Side-chain replacements in a minibinder against a thioredoxin-like fold protein

The target was a thioredoxin-like fold domain-containing protein from a Gammaproteobacteria bacterium.

Target sequence: MTTTKITILLLLAVFIGDAGAQQDEAQVRLEEVTNFAVVARMAAAKRTPILLLVSQAHCGFCTQIKEQILGPMILSGDYDNTLLIRELFIDYGSRVRDFQENDVDSGSFALRYQVYLTPTLLFIGPDGKELTERLVGIQTPELFFFYVESAVEKAIASLRTRS

Starting binder sequence: DEKEERALRRFYKYQLVVEILEYLREGFSPEEIKEIMKEAIEEFVEFLKRFAGYSDDFLADFREANEEFVEELLARFQ

Folding the sequences together gives this model.
């Protein structure tokens, strides 16, 4: 992109405002992970990364990422064959089966990756190892789309070269 | 550059999704939203034409692809 084209994209992001909505029917919902071994087998079969949103129910920035980035990624269909997108809630009492199918506390699972903040985006291979640098929080919302897109590209490339 | 054009297409498509969902939450009908988004796309295409120097072929394809995507997405909410 030329400098002018990049500036136009940034200005568009500023001009597209949010209107408060109260209807749940149009809410974007991510598939929640309940068993990482199952998701790992799917990721291995498809040769795709897992994009994991580590999330909490009382998390405004988690809602923002889902509405502005992850939801559109899913609804666009652009990643249907190249990426598995999943959410892990770490609220008190949440449980999940890990990659070894052990039933564990979801918060404890997230701490194995040293996740201390929500939202956090992890880019994980079928073996449970991170493929590229994680994204922690939202510091620059207008640029966050580009950070996520870059991280996804890197994760796909990393998986295909590491075999 | 094709990479820049892909980024623009994805970024704008995501903005359309965000706006459509917000209008649906506010109770607008799919028909109303289709017209609102068609106008928004035309305005953005005109802006790109005047200020960014994209080719007429790119802009025509960009407008058509986004209008089709809006209709496809809204059909899911009927």
């Amino acid at each position: 992109m030329t400098t002018t084209k990049i500036t136009i994209l940034l200005l568009l992001a500023v001009f597209i405002g949010d209107a408060g909505a109260q209807q749940d029917e149009a809410q974007v919902r991510l598939e929640e992970v309940t068993n990482f071994a199952v998701v790992a087998r799917m990721a291995a079969a498809k040769r795709t990364p897992i994009l994991l949103l580590v999330s909490q129910a009382h998390c405004g920035f988690c809602t923002q990422i889902k509405e502005q980035i992850l939801g559109p990624m899913i609804l666009s269909g652009d990643y249907d064959n190249t990426l598995l997108i999943r959410e892990l809630f770490i609220d008190y009492g949440s449980r999940v089966r890990d990659f070894q199918e052990n039933d564990v506390d979801s918060g404890s699972f997230a701490l194995r990756y040293q996740v201390y903040l929500t939202p956090t985006l992890l880019f994980i291979g079928p073996d449970g190892k991170e493929l590229t640098e994680r994204l922690v929080g939202i510091q620059t919302p207008e640029l966050f789309f580009f950070y996520v897109e870059s991280a996804v590209e890197k994760a796909i490339a990393s998986l295909r070269t590491r075999s | 550059d094709e990479k820049e054009e892909r980024a623009l297409r994805r970024f704008y498509k995501y903005q359309l999704v965000v706006e459509i969902l917000e209008y649906l939450r506010e109770g607008f009908s799919p028909e109303e939203i289709k017209e609102i988004m068609k106008e928004a796309i035309e305005e953005f295409v005109e802006f790109l034409k005047r200020f960014a120097g994209y080719s007429d072929d790119f802009l025509a394809d960009f407008r058509e692809a986004n209008e089709e995507f809006v209709e496809e997405l809204l059909a899911r909410f009927q």

All structures and binding changes described here were computed predictions rather than measurements.

Round 1. The binder received Val17Ile, Leu21His and Phe77Tyr. Val17 had rested against target Pro72 and Leu75, Leu21 had shared Leu75, and Phe77 had grazed target Glu25 and Ala26. With these replacements built in, the target was predicted to find the binder a looser partner than the starting design, which remained the incumbent. No reliable pose emerged. Polar histidine may have suited the target's leucine poorly, but the three effects could not be separated.

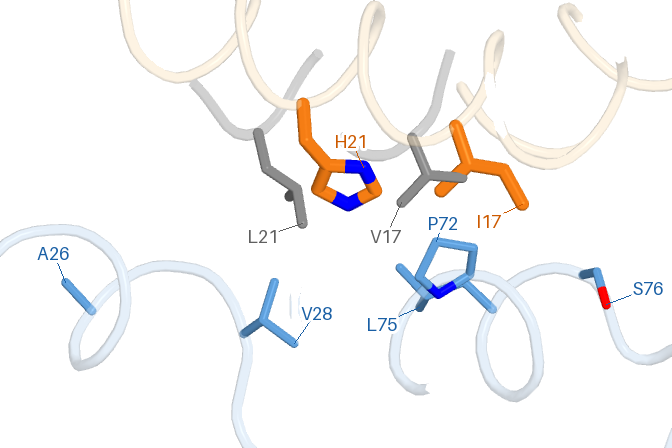
Val17Ile and Leu21His, with old side chains gray and new ones orange, near target Pro72 and Leu75 in blue. These views use one predicted model apiece and draw its polar contacts as dashes; the text goes by what most predictions agree on, which may be fewer bonds.

Round 2. Val18His, Glu22Met and Arg25Leu altered the binder's first helix. Val18 had lightly touched target Glu67, Gln68 and Pro72, Glu22 had brushed target Ala19 and Ala21, and Arg25 had formed a salt bridge with target Glu67. Predicted affinity was severely compromised. The variant could not be placed with confidence, so no new contacts were available to explain the loss.

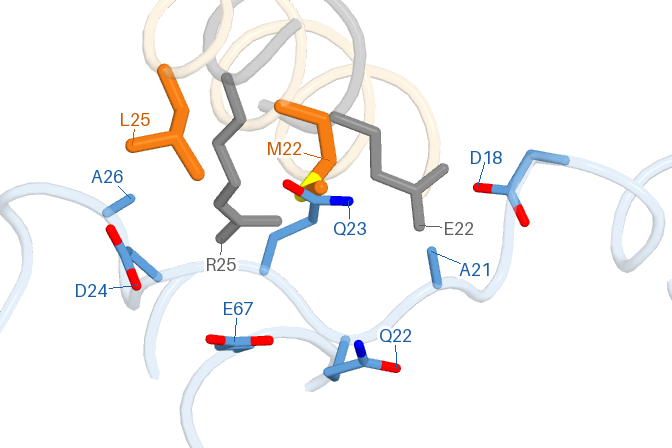
Arg25Leu and Glu22Met, with target residues including Ala21, Ala26 and Glu67.

Round 3. Phe11Tyr added a hydroxyl to a binder ring that had lain against target Leu9 and Phe145. In the prediction, this was a non-event for binding, and the incumbent stayed. Tyrosine kept both partners and also reached target Leu12 and Ala13, suggesting that the shared aromatic ring did most of the work.

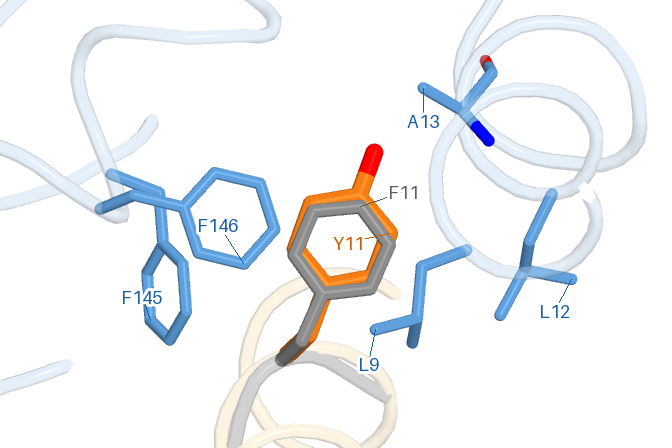
Phe11Tyr among target Leu9, Leu12, Ala13 and Phe145.

Round 4. Leu21His was evaluated alone, at a binder position that had leaned on target Leu75. The resulting design was modelled as a far looser binder than the incumbent, with no dependable pose. Two leucines can shield each other from water, and a polar imidazole was probably a poor substitute in that pairing.

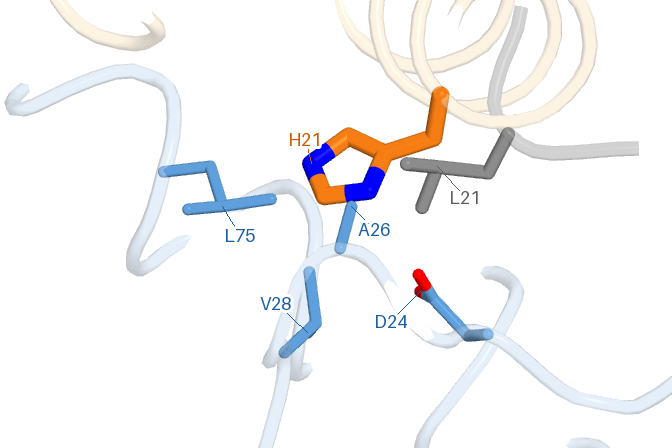
Leu21His near target Ala26, Val28 and Leu75.

Round 5. Phe44Tyr changed a ring in the binder's second helix that had packed against target Leu12. For this variant, binding was expected to be weaker than the incumbent's. Its placement was uncertain, but a hydroxyl in nonpolar surroundings may have given up water without finding a hydrogen-bond partner.

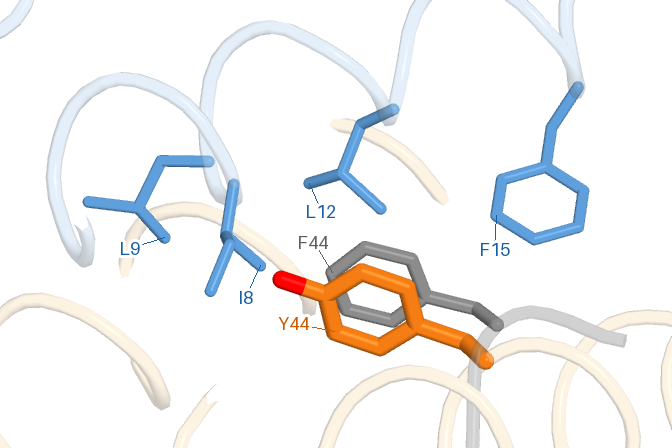
Phe44Tyr beside target Ile8, Leu9, Leu12 and Phe15.

Round 6. Asp1Glu lengthened the binder's first residue, which had made no consistent target contact. Given this replacement, the target was predicted to find an essentially unchanged partner, and it was not kept. Glutamate only grazed target Lys5. Elsewhere, binder Arg25 lost its salt bridge to target Glu67, which suggested that this pairing was dispensable.

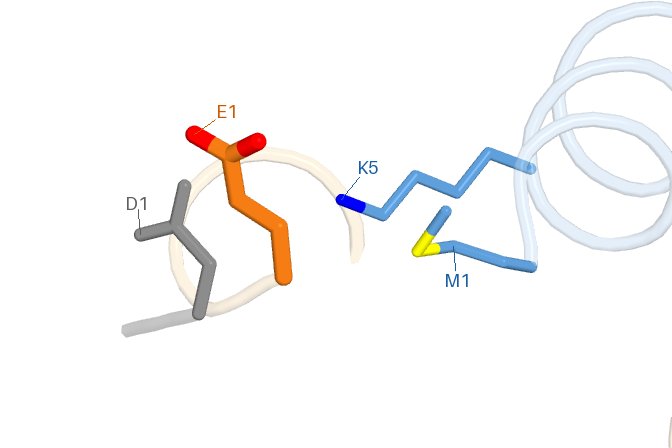
Asp1Glu near target Met1 and Lys5.

Round 7. Leu73Val shortened a side chain in the binder's third helix that had rested on target Leu75. Computed affinity was compromised, and no trustworthy pose was found. Valine preserved the nonpolar character, so its shorter reach was a plausible cause.

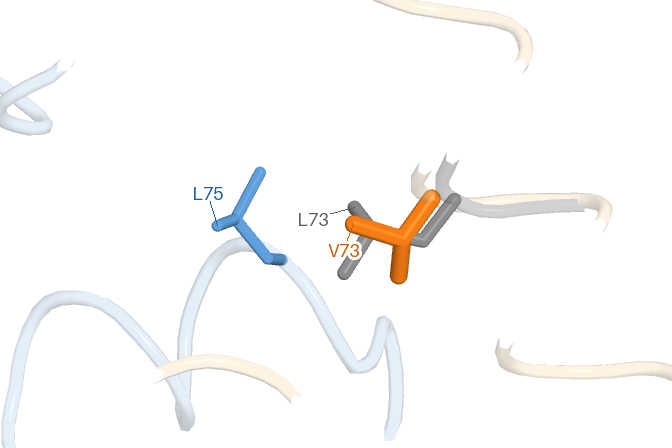
Leu73Val opposite target Leu75.

Round 8. Val17Trp, Phe47Met and Arg76Glu involved all three binder helices. Val17 had sat against target Pro72 and Leu75, Phe47 had lacked a steady partner, and Arg76 had just reached Leu75. Judged by the prediction, the set was a large loss for binding and left the pose unresolved. Tryptophan may have overfilled the space occupied by valine, although the other replacements, including a charge reversal, could also have contributed.

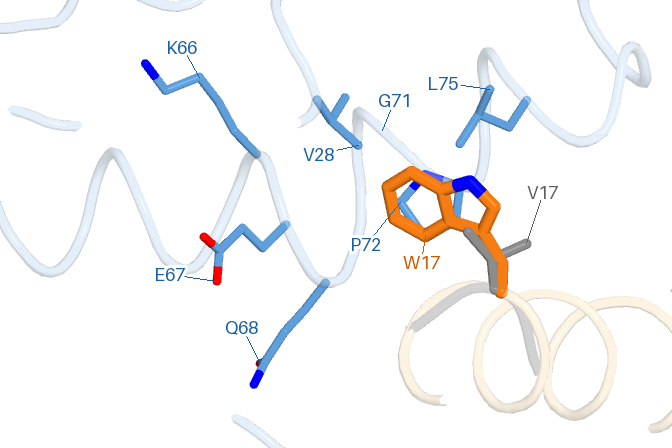
Val17Trp, with the variant laid onto the earlier design's pose, near target Gly71, Pro72 and Leu75.

Round 9. Under evaluation were Arg10Lys, Glu22Tyr and Phe69Tyr. Binder Arg10 had engaged the target through salt bridges to Asp78 and Glu149, a hydrogen bond to Tyr79 and packing against Phe145. Glu22 had skimmed target Ala19 and Ala21, and Phe69 had covered target Ser76. The result was predicted to bind far more loosely than the incumbent and had no reliable pose. Lysine retained the charge but lacked arginine's flat, multiply hydrogen-bonding guanidinium group, one possible cause among the three changes.

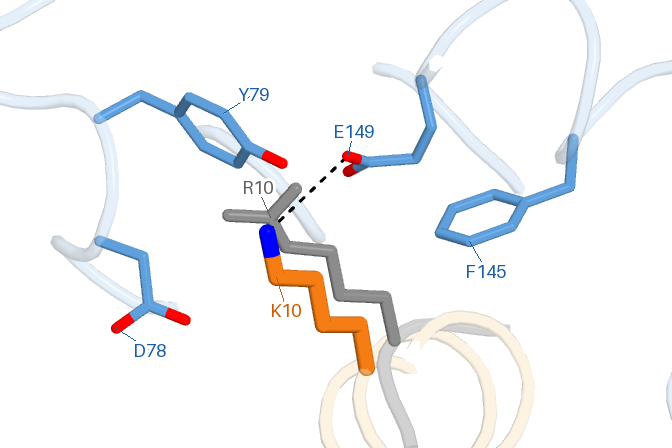
Arg10Lys among target Asp78, Tyr79, Phe145 and Glu149.

Round 10. Arg25Leu, now alone, removed the binder arginine that had paired with target Glu67. Binding was expected to be weaker than the incumbent's, and the variant's placement was uncertain. Since the salt bridge had vanished harmlessly in round 6, its loss seemed an incomplete explanation. Leucine may also have been ill suited to this largely polar neighborhood.

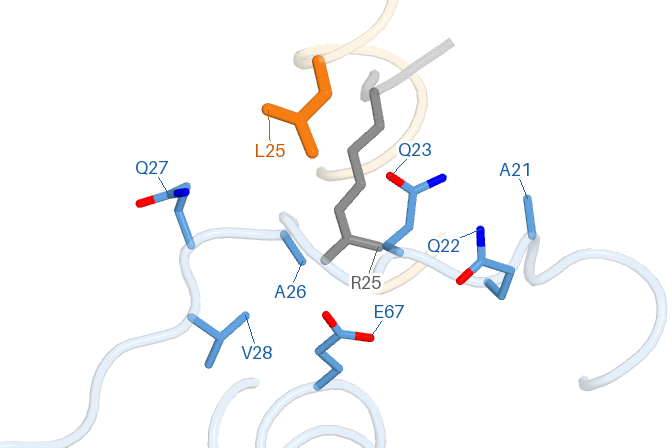
Arg25Leu, with target residues including Gln22, Gln23, Ala26 and Glu67.

Round 11. Lys3Arg, Ala7Met and Phe77Tyr entered the binder together. Lys3 had made no lasting contact, Ala7 had scarcely reached target Phe145 and Glu149, and Phe77 had grazed target Glu25 and Ala26. With these installed, the target was predicted to find a far tighter partner, and the variant became the incumbent. In a shifted pose, Arg3 formed a salt bridge with target Glu153, Met7 lay against target Phe145, Phe146 and Glu149, and Tyr77 had no steady contact. The added charge pair and methionine's flexible reach across two aromatic rings offered likely reasons, though neither was isolated.

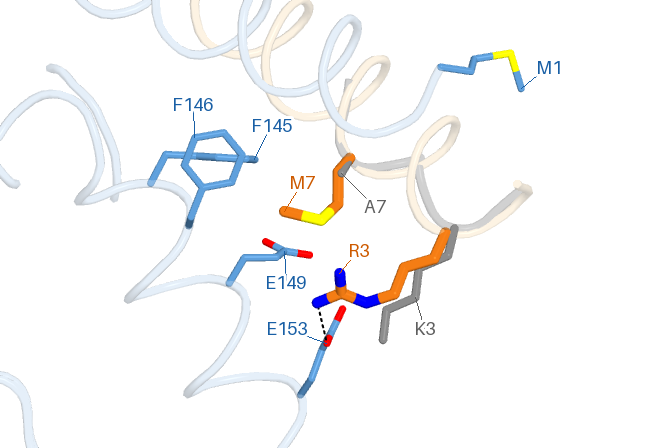
Ala7Met and Lys3Arg with target Phe145, Phe146, Glu149 and Glu153.

Round 12. Lys13His replaced a binder lysine that had touched target Ser76 and formed a salt bridge with target Asp78. Predicted affinity was improved, and the replacement was carried forward. Histidine both hydrogen-bonded to Asp78 and packed against it, perhaps fitting more snugly than flexible lysine. The pose also moved. Binder Arg10 gained packing with Asp78 but lost its hydrogen bond to target Tyr79 and its contact with target Phe145. Binder Phe11 reached target Phe146, while binder Tyr14 traded contact with target Met73 for a hydrogen bond to the backbone of target Gln68.

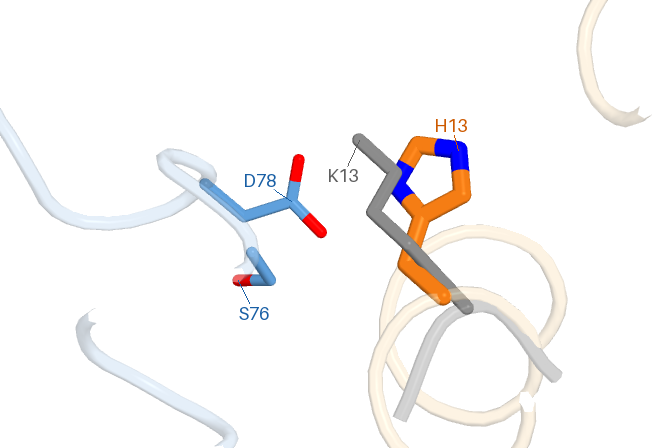
Lys13His beside target Ser76 and Asp78.

Round 13. His13Lys was combined with Leu21His and Ile36Met. In the binder, His13 had engaged target Asp78, Leu21 had rested on target Leu75, and Ile36 had had no regular partner. On the computed evidence, this was a large loss for binding. Lys13 recovered its former contacts, His21 merely brushed target Val28 and Leu75, and Met36 remained unengaged. As the pose shifted, binder Leu73 settled on Leu75, but binder Val17 and Val18 lost target Ser76 and Pro72, respectively. The outcome agreed with the earlier single replacements at positions 13 and 21.

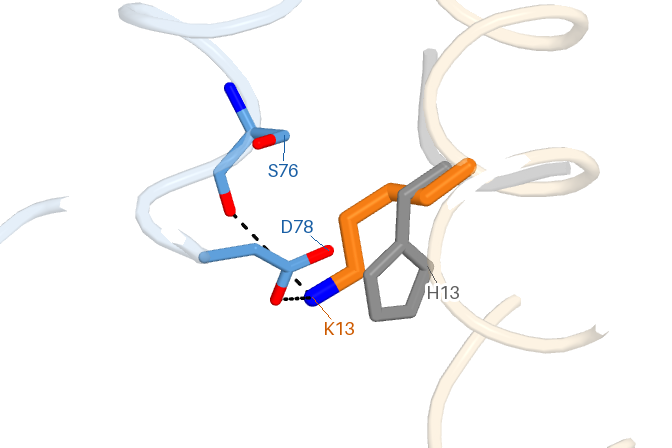
His13Lys beside target Ser76 and Asp78.

Round 14. The replacements examined were Arg10Phe, Gln15Leu and Gly53Val. Binder Arg10 had lain against target Asp78 and Tyr79 and paired with target Glu149, whereas the other two had no persistent contacts. The resulting design was modelled as a much looser binder than the incumbent, without a credible pose. Phenylalanine could not supply a salt bridge in this acidic patch, a likely cost, although replacing the loop glycine might also have strained the binder.

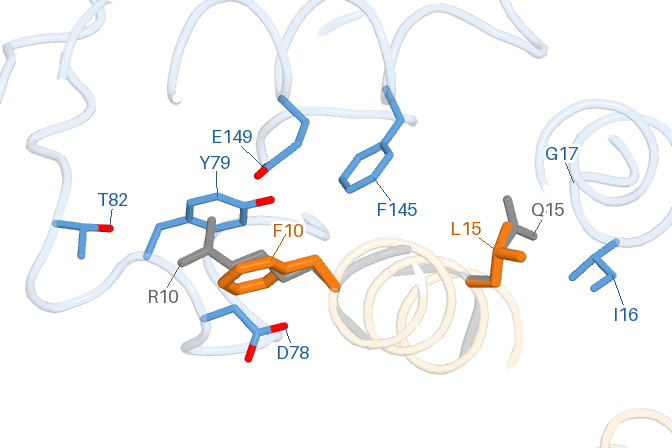
Arg10Phe and Gln15Leu, with the variant laid onto the earlier design's pose, near target Ile16, Asp78, Tyr79 and Glu149.

Round 15. Phe11Tyr, Tyr14Val and Leu73Ile were made together. Binder Phe11 had contacted target Phe145 and Phe146, and Leu73 had only grazed target Leu75. Tyr14 had hydrogen-bonded to the backbone of target Gln68 and rested on target Ile69, Pro72 and Phe145. Binding was expected to be stronger than the incumbent's, and all three were adopted. Tyr11 kept both rings and added target Ile16, Val14 fitted against target Pro72, Met73 and Phe145, and Ile73 still grazed Leu75. In the shifted pose, binder Arg10 and Arg76 hydrogen-bonded to the target backbone at Asp78 and Leu75, respectively, and binder Val18 met target Gln68. Binder Val17 lost its packing on target Ser76, as did Leu21 on Leu75. The smaller residue at 14 may have let the helix reseat, but the credit belonged to the set.

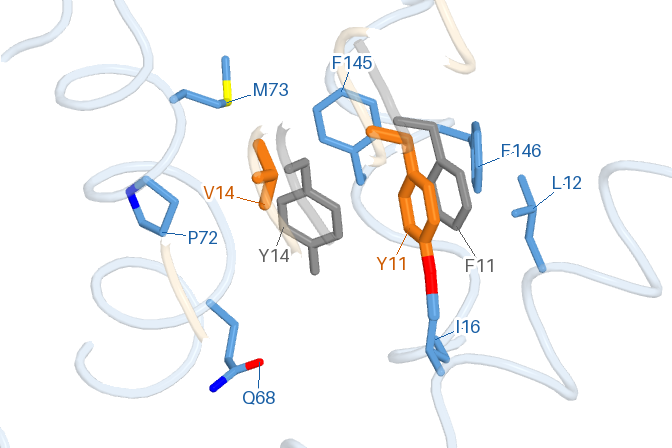
Tyr14Val and Phe11Tyr with target Ile16, Pro72, Met73, Phe145 and Phe146.

Round 16. Ile73Met lengthened a binder side chain that had made only glancing contact with target Leu75. With methionine in place, the target was predicted to find a partner of about the same strength, so the incumbent stood. The pose shifted and Met73 packed against Leu75, but the fuller contact apparently brought no net benefit.

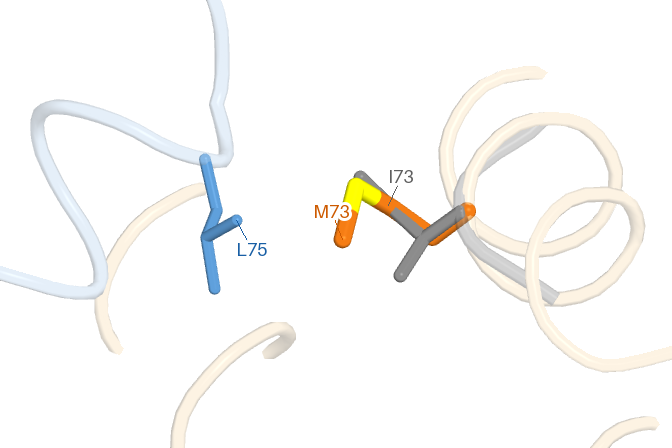
Ile73Met near target Leu75, with the old binder laid onto the new pose.

The best design was that of round 15, predicted to bind far better than the start and modelled with a confident interface. It carried Lys3Arg, Ala7Met, Phe11Tyr, Lys13His, Tyr14Val, Leu73Ile and Phe77Tyr.

Final binder sequence: DEREERMLRRYYHVQLVVEILEYLREGFSPEEIKEIMKEAIEEFVEFLKRFAGYSDDFLADFREANEEFVEEILARYQ

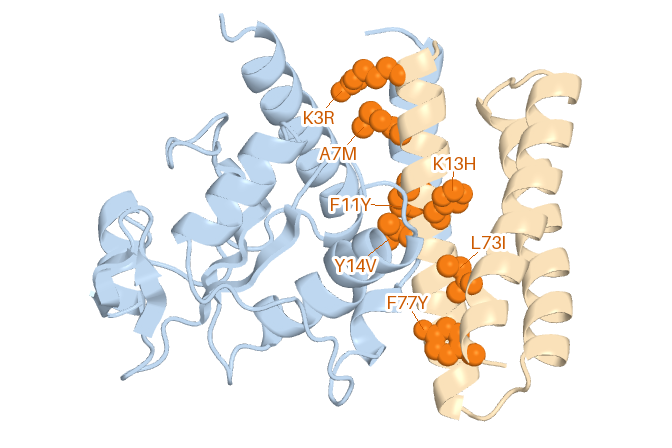
The final complex, with the target pale blue, the binder pale orange and side chains that differed from the start as orange spheres.

The predictions favored an interface carried mainly by the binder's first helix. Against the target's acidic residues, they favored arginine at binder position 10 for Glu149 and histidine at 13 for Asp78, with arginines at 3 and 6 pairing with Glu153. The target's Phe145 and Phe146 suited methionine at 7 and an aromatic ring at 11, while compact valines at 14, 17 and 18 surrounded target Pro72. Most of these preferences rested on grouped replacements or modelled contacts alone.

Support came from binder phenylalanines at 44 and 47 against the target helix bearing Leu11, Leu12 and Phe15, and from a nonpolar residue larger than valine at 73. Single replacements argued against histidine at 21, leucine at 25 and tyrosine at 44. Grouped ones cautioned, less conclusively, against great bulk at 17 and against giving up the binder's Arg10.